Engineer: The target is a DUF2283 domain-containing protein from candidate division MSBL1. Its sequence, possibly just one domain, is: MRITYDSEANALNIRFQEGEYEKSREVSEGIIIDYSKNEEIMSIEILDADEKISPKTIESITTPSAAKSTA

The starting design is a 74-residue minibinder: NNNLSERTNTTVTRRLERGGKLYEYRLRFVHEPGAEYWTVEMRVGSKVRVKRWSAAASLETLLRLARKEIREIQ

The two are predicted to dock like this:
């Protein structure tokens, strides 16, 4: 499972699994489910994420472990 | 000659059901001498919108931006 935040689009994505994309359905305003051809849920996407999810939660997802030396 | 095959063949189509309507959007990467960009065709009912977006933007970002853009099509 992978959780990502796209700051350019202000969208949070929760990817459960890969698959052959078939269609998407907006189940509530700005909350979209992506389905595979075998009807499994590939991902959930949250649009306008900073209006729905706390800044601290978004920061924890986007905070890079970056810029540190490799071991 | 295959110098065009990898990028000029990139096309992604998505279908979104929202509020009982079916939206379709298709992203296609364009690679020409001196120009690279994404085209986005967005369709709902009889309405069609086409835009060009920067080649520097990622495909995933553009797919998300398209989802937000189609909100504005009435």

What is the site like?

Analyst: It is largely a surface of strands, with many acidic residues around hydrophobic I32 and L47. The binder's first strand, R14 to R18, pairs with the target's backbone at S24 and E26. Its second helix presents T61, R64, L65, R67, K68 and R71. All the structures and binding effects we discuss are computed predictions, not measurements.

Engineer: How does R14M+L16M, in the first strand, fare?

Analyst: It is predicted to weaken binding. M14 still rests against target Y21, and M16 keeps target S24 and I32 but loses leucine's contacts with R25 and E26. Looser packing or the lost charge may outweigh a new salt bridge from binder R71 to target E29.

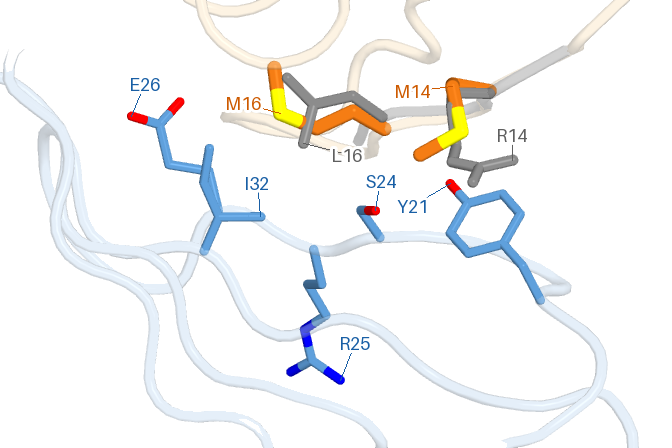
R14M+L16M, with old side chains gray, new ones orange, and target Y21, S24, R25, E26 and I32 blue. Each close-up shows one of several predicted models, with close polar atoms joined by dashes; the text counts only contacts that most of the models share.

Engineer: What about L16S+K68L, in the strand and the helix?

Analyst: Predicted binding is essentially unchanged, so the starting design stays. The small S16 touches only target S24. L68 keeps target L47 but gives up lysine's salt bridge to D48 and hydrogen bond to A9's backbone. Binder R64 and R67 trade some acidic contacts for target L47, which may compensate.

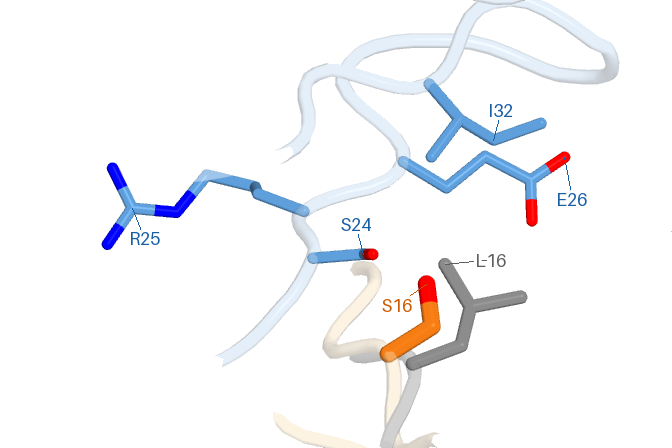
L16S beside target S24, R25, E26 and I32.

Engineer: And R18H+T61R?

Analyst: This mutant is expected to be a much weaker binder. H18 reduces a salt bridge with target E26 to a hydrogen bond. R61 replaces threonine's hydrogen bond to target D6 with salt bridges to D6 and E8, while binder R71 switches from target D48 to E26. Arginine may be too bulky at 61 despite its suitable charge, though either mutation could be responsible.

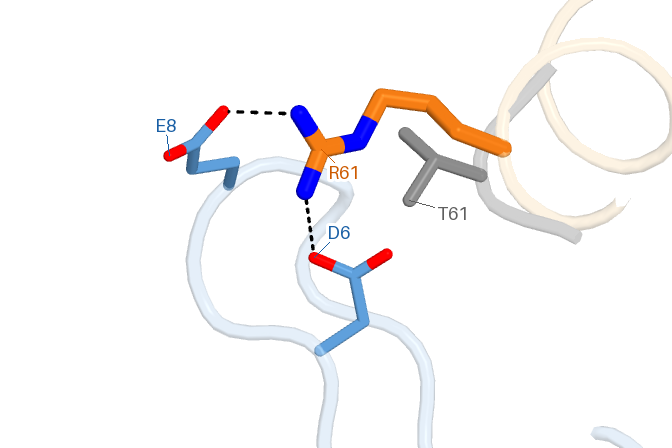
T61R beside target D6 and E8.

Engineer: What happens with A57L+L59V, in a loop and the second helix?

Analyst: The pair is predicted to strengthen binding and becomes the best design so far, so both mutations carry forward. Neither original residue has a lasting target contact. L57 only grazes target E8, and V59 stays off the interface, so the contacts do not explain the gain.

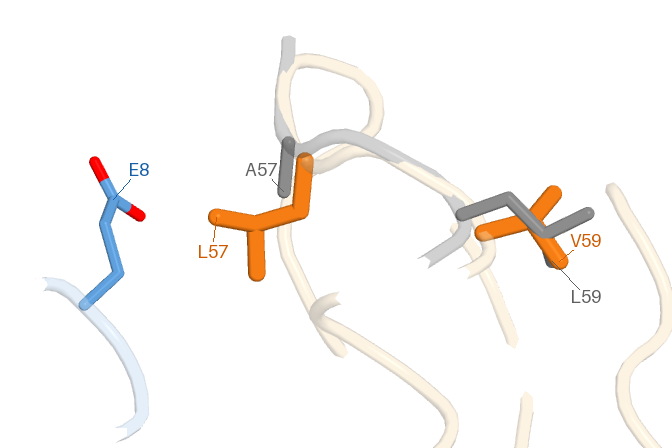
A57L+L59V with target E8.

Engineer: On that background, what does L16V+E17R do?

Analyst: It is expected to reduce affinity sharply. The shorter V16 keeps target S24 but no longer reaches R25 or I32. R17 preserves the backbone pairing but loses glutamate's contact with target R25. Placing one arginine near another plausibly causes repulsion.

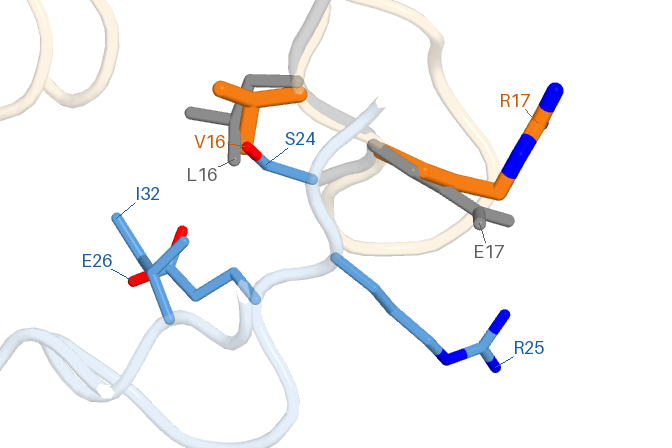
L16V+E17R beside target S24, R25, E26 and I32.

Engineer: How about R15N+R64N?

Analyst: It underperforms in silico. N15 still hydrogen-bonds along the target's strand. N64 hydrogen-bonds to target D6 and N13 but forfeits arginine's salt bridges to D6 and E45, and binder R67 lets go of target S24 and D34. A short, neutral amide probably serves this acidic patch less well.

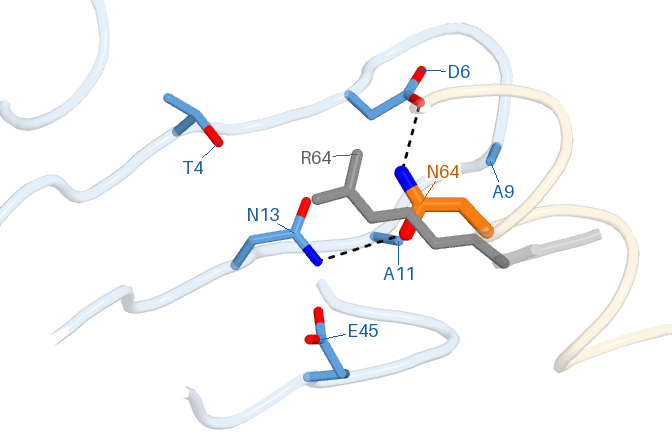
R64N among target D6, A9, A11, N13 and E45.

Engineer: What of T61N+R71Y, both in the second helix?

Analyst: It is predicted to weaken binding greatly. N61 loses the hydrogen bond to target D6 and only brushes D6 and E8. Y71 exchanges a salt bridge with target D48 for packing and a hydrogen bond at E26. The helix gives up a polar anchor near each end, and either loss could matter.

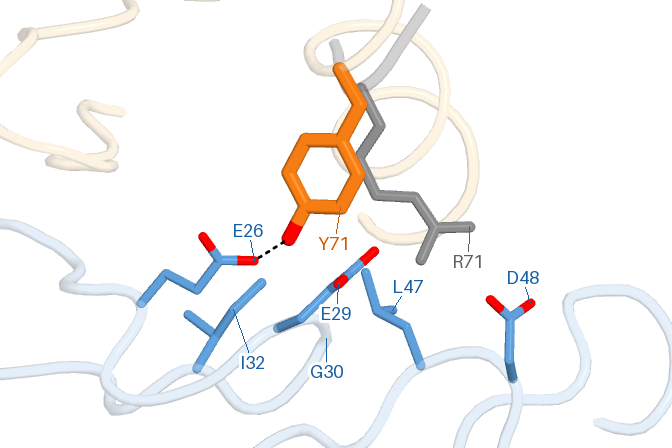
R71Y with target E26, E29, I32, L47 and D48.

Engineer: And L16Y+L65R?

Analyst: This mutant is expected to be a far weaker binder. Beforehand, L16 lies against target S24, R25 and I32, and L65 against target A9. The mutant cannot be placed reliably on the target, so its contacts are unknown. The larger side chains may not fit, but that is conjecture.

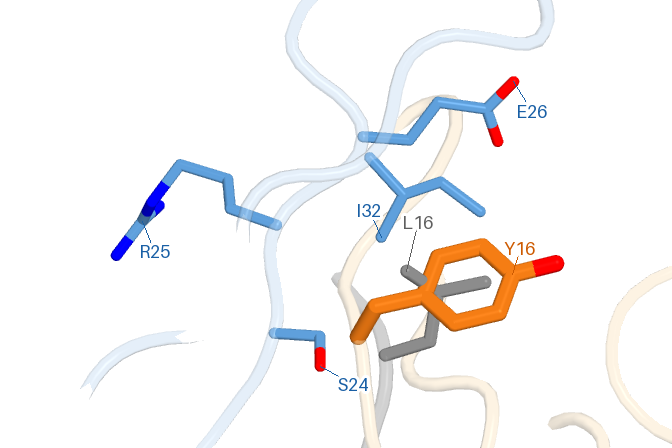
L16Y with target S24, R25, E26 and I32.

Engineer: What does R14M+L16M do now that L57 and V59 are present?

Analyst: It underperforms the best design so far by a wide margin in silico. M14 again keeps target Y21, and M16 loses target R25. Binder R15 also drops its hydrogen bond to target E22's backbone, and binder E17 leaves target R25, suggesting that the whole strand sits less snugly.

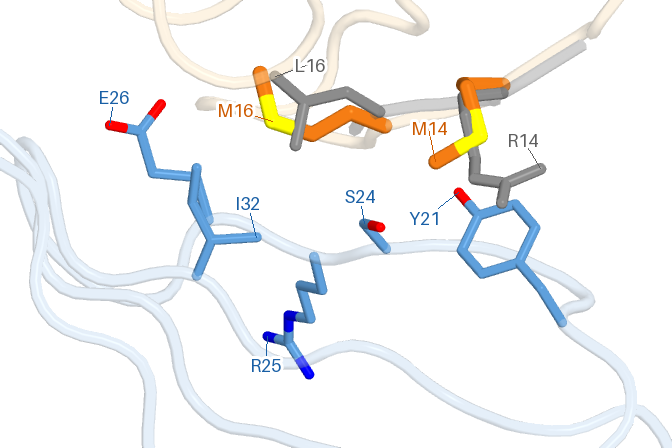
R14M+L16M beside target Y21, S24, R25, E26 and I32.

Engineer: How does R15G+L16M compare?

Analyst: It is expected to reduce affinity. G15 keeps a backbone hydrogen bond to target Y21 but loses the bonds to E22 and S24. M16 shifts from target S24 and R25 to E26, retaining I32. Glycine's flexibility may loosen the strand pairing.

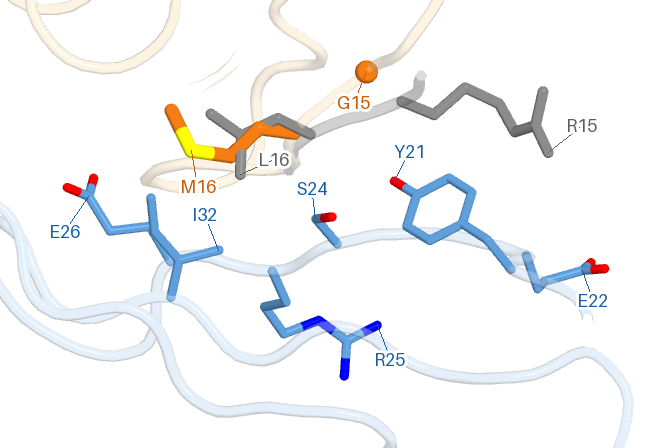
R15G+L16M along target Y21, E22, S24, R25, E26 and I32.

Engineer: Back in the helix, what about R64Y+K68Q?

Analyst: That is predicted to weaken binding. Y64 preserves arginine's packing and adds a hydrogen bond to target N13, while Q68 keeps target A9 and L47. The salt bridges to target D6, E45 and D48 disappear, which suggests that covering this surface cannot replace matching its charge.

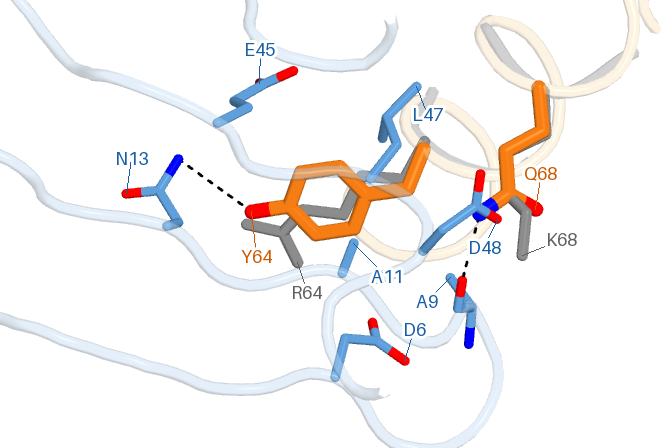
R64Y+K68Q among target D6, A9, A11, N13, E45, L47 and D48.

Engineer: And L16I+R67F?

Analyst: It is expected to be a weaker binder. I16 touches only target S24. F67 still lies on target I32, but its ring cannot reproduce arginine's hydrogen bond to S24 or salt bridges to D34 and E45. Those acids may be left without a good partner.

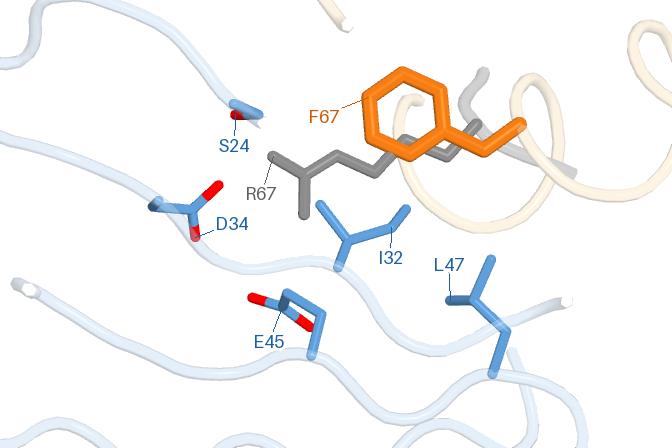
R67F with target S24, I32, D34, E45 and L47.

Engineer: What comes of T8A+V50I, in the first helix and fourth strand?

Analyst: It performs about the same in silico and is not kept. Neither position has a stable target contact before or after, consistent with the lack of effect.

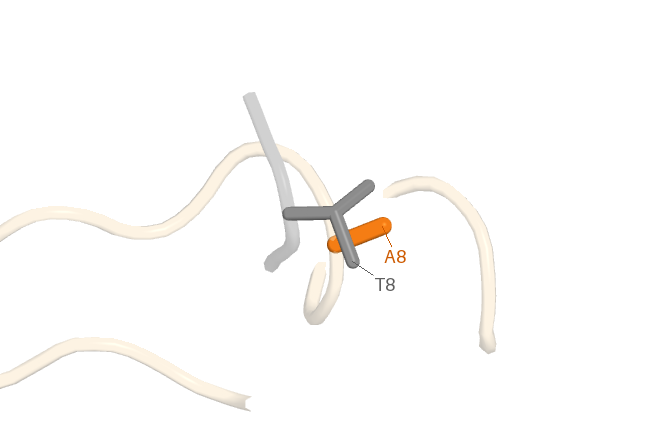
T8A, with no target residue near enough to draw.

Engineer: How about R14K+E17I?

Analyst: It is expected to reduce affinity. K14 still meets target Y21, and I17 retains the backbone pairing and the contact with target R25, so the contacts offer no clear reason. Arginine may stack better on tyrosine, or glutamate may better complement R25's charge.

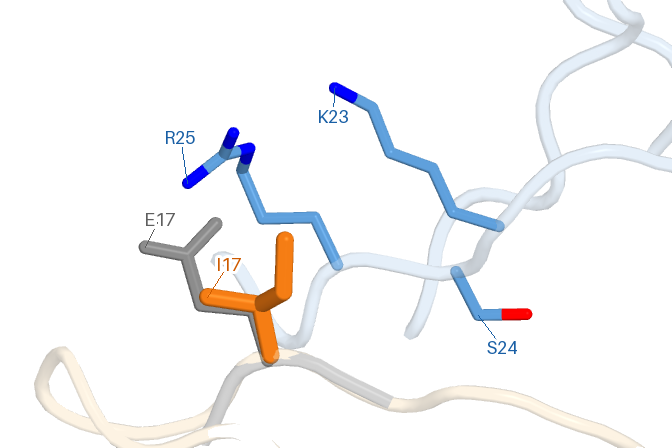
E17I beside target K23, S24 and R25.

Engineer: What does E17D+R67Q do?

Analyst: It underperforms in silico. D17 keeps glutamate's charge and contacts. Q67 rests on target I32 and L47 but loses the bonds to S24, D34 and E45. As with phenylalanine, the missing charge at 67 is a likely cause, though neither mutant isolates it.

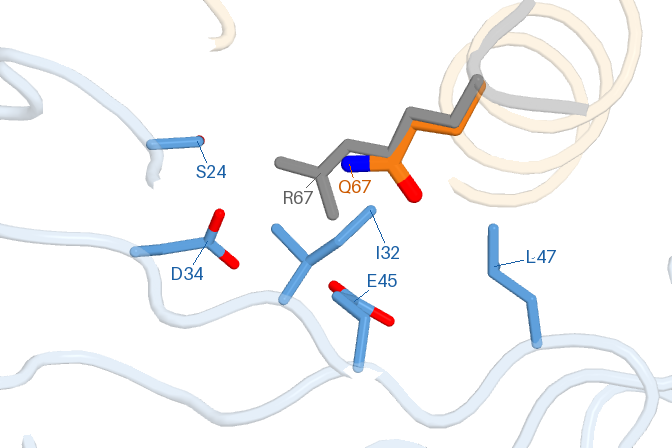
R67Q with target S24, I32, D34, E45 and L47.

Engineer: And R14V+T61R?

Analyst: It is predicted to weaken binding substantially. V14 maintains contact with target Y21, while R61 again trades the hydrogen bond to target D6 for salt bridges with D6 and E8. Every replacement of T61 accompanies a large predicted loss, hinting that its compact shape and hydroxyl matter, although each comes with another mutation.

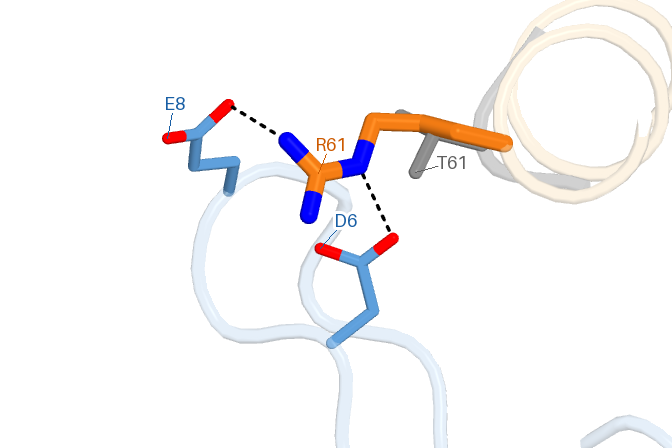
T61R next to target D6 and E8.

Engineer: What about G19K+L27A, in a loop and the second strand?

Analyst: The pair is expected to enhance affinity, and both mutations are kept. Neither position holds a target contact before or after, so the cause is unclear. Lysine might add longer-range attraction to the acidic surface, or either mutation might adjust how the first strand is presented.

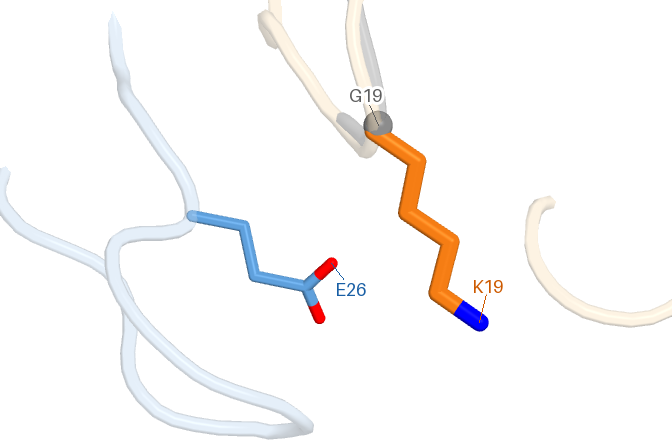
G19K with target E26.

Engineer: Which design is best overall?

Analyst: The one carrying G19K+L27A+A57L+L59V, which is expected to be a much stronger binder than the start. Its sequence is: NNNLSERTNTTVTRRLERKGKLYEYRARFVHEPGAEYWTVEMRVGSKVRVKRWSAALSVETLLRLARKEIREIQ

Its interface is confidently predicted and retains the original contact residues. Compared with the start, it adds salt bridges from binder R15, E17 and R71 to target E22, R25 and E29, respectively.

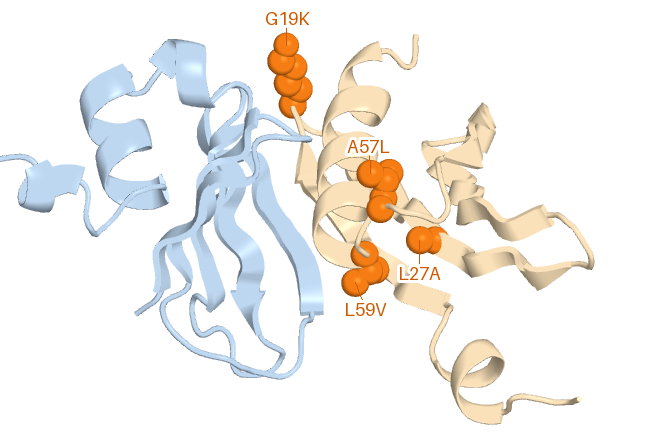
The final complex, with the target pale blue, the binder pale orange, and the G19K+L27A+A57L+L59V side chains as orange spheres.

Engineer: So what does this target want from a binder?

Analyst: The predictions favor a paired strand beside a positively charged helix, though mutations made in pairs leave individual preferences tentative. In the binder's strand, they favor arginines at 14, 15 and 18 for target Y21, E22 and E26, glutamate at 17 beside target R25, and leucine at 16 against target I32. In the helix, they favor a compact threonine at 61 for target D6, leucine at 65 on target A9, and arginines at 64, 67 and 71 to reach target D6, D34, E45 and D48. Lysine suits 68, although L16S+K68L is tolerated.

They disfavor neutralizing the helix's interface arginines, enlarging 61, reversing the charge at 17, putting glycine at 15, and adding bulk at 16 and 65 together. The predicted gains come from preserving the contact residues and varying positions outside the main interface.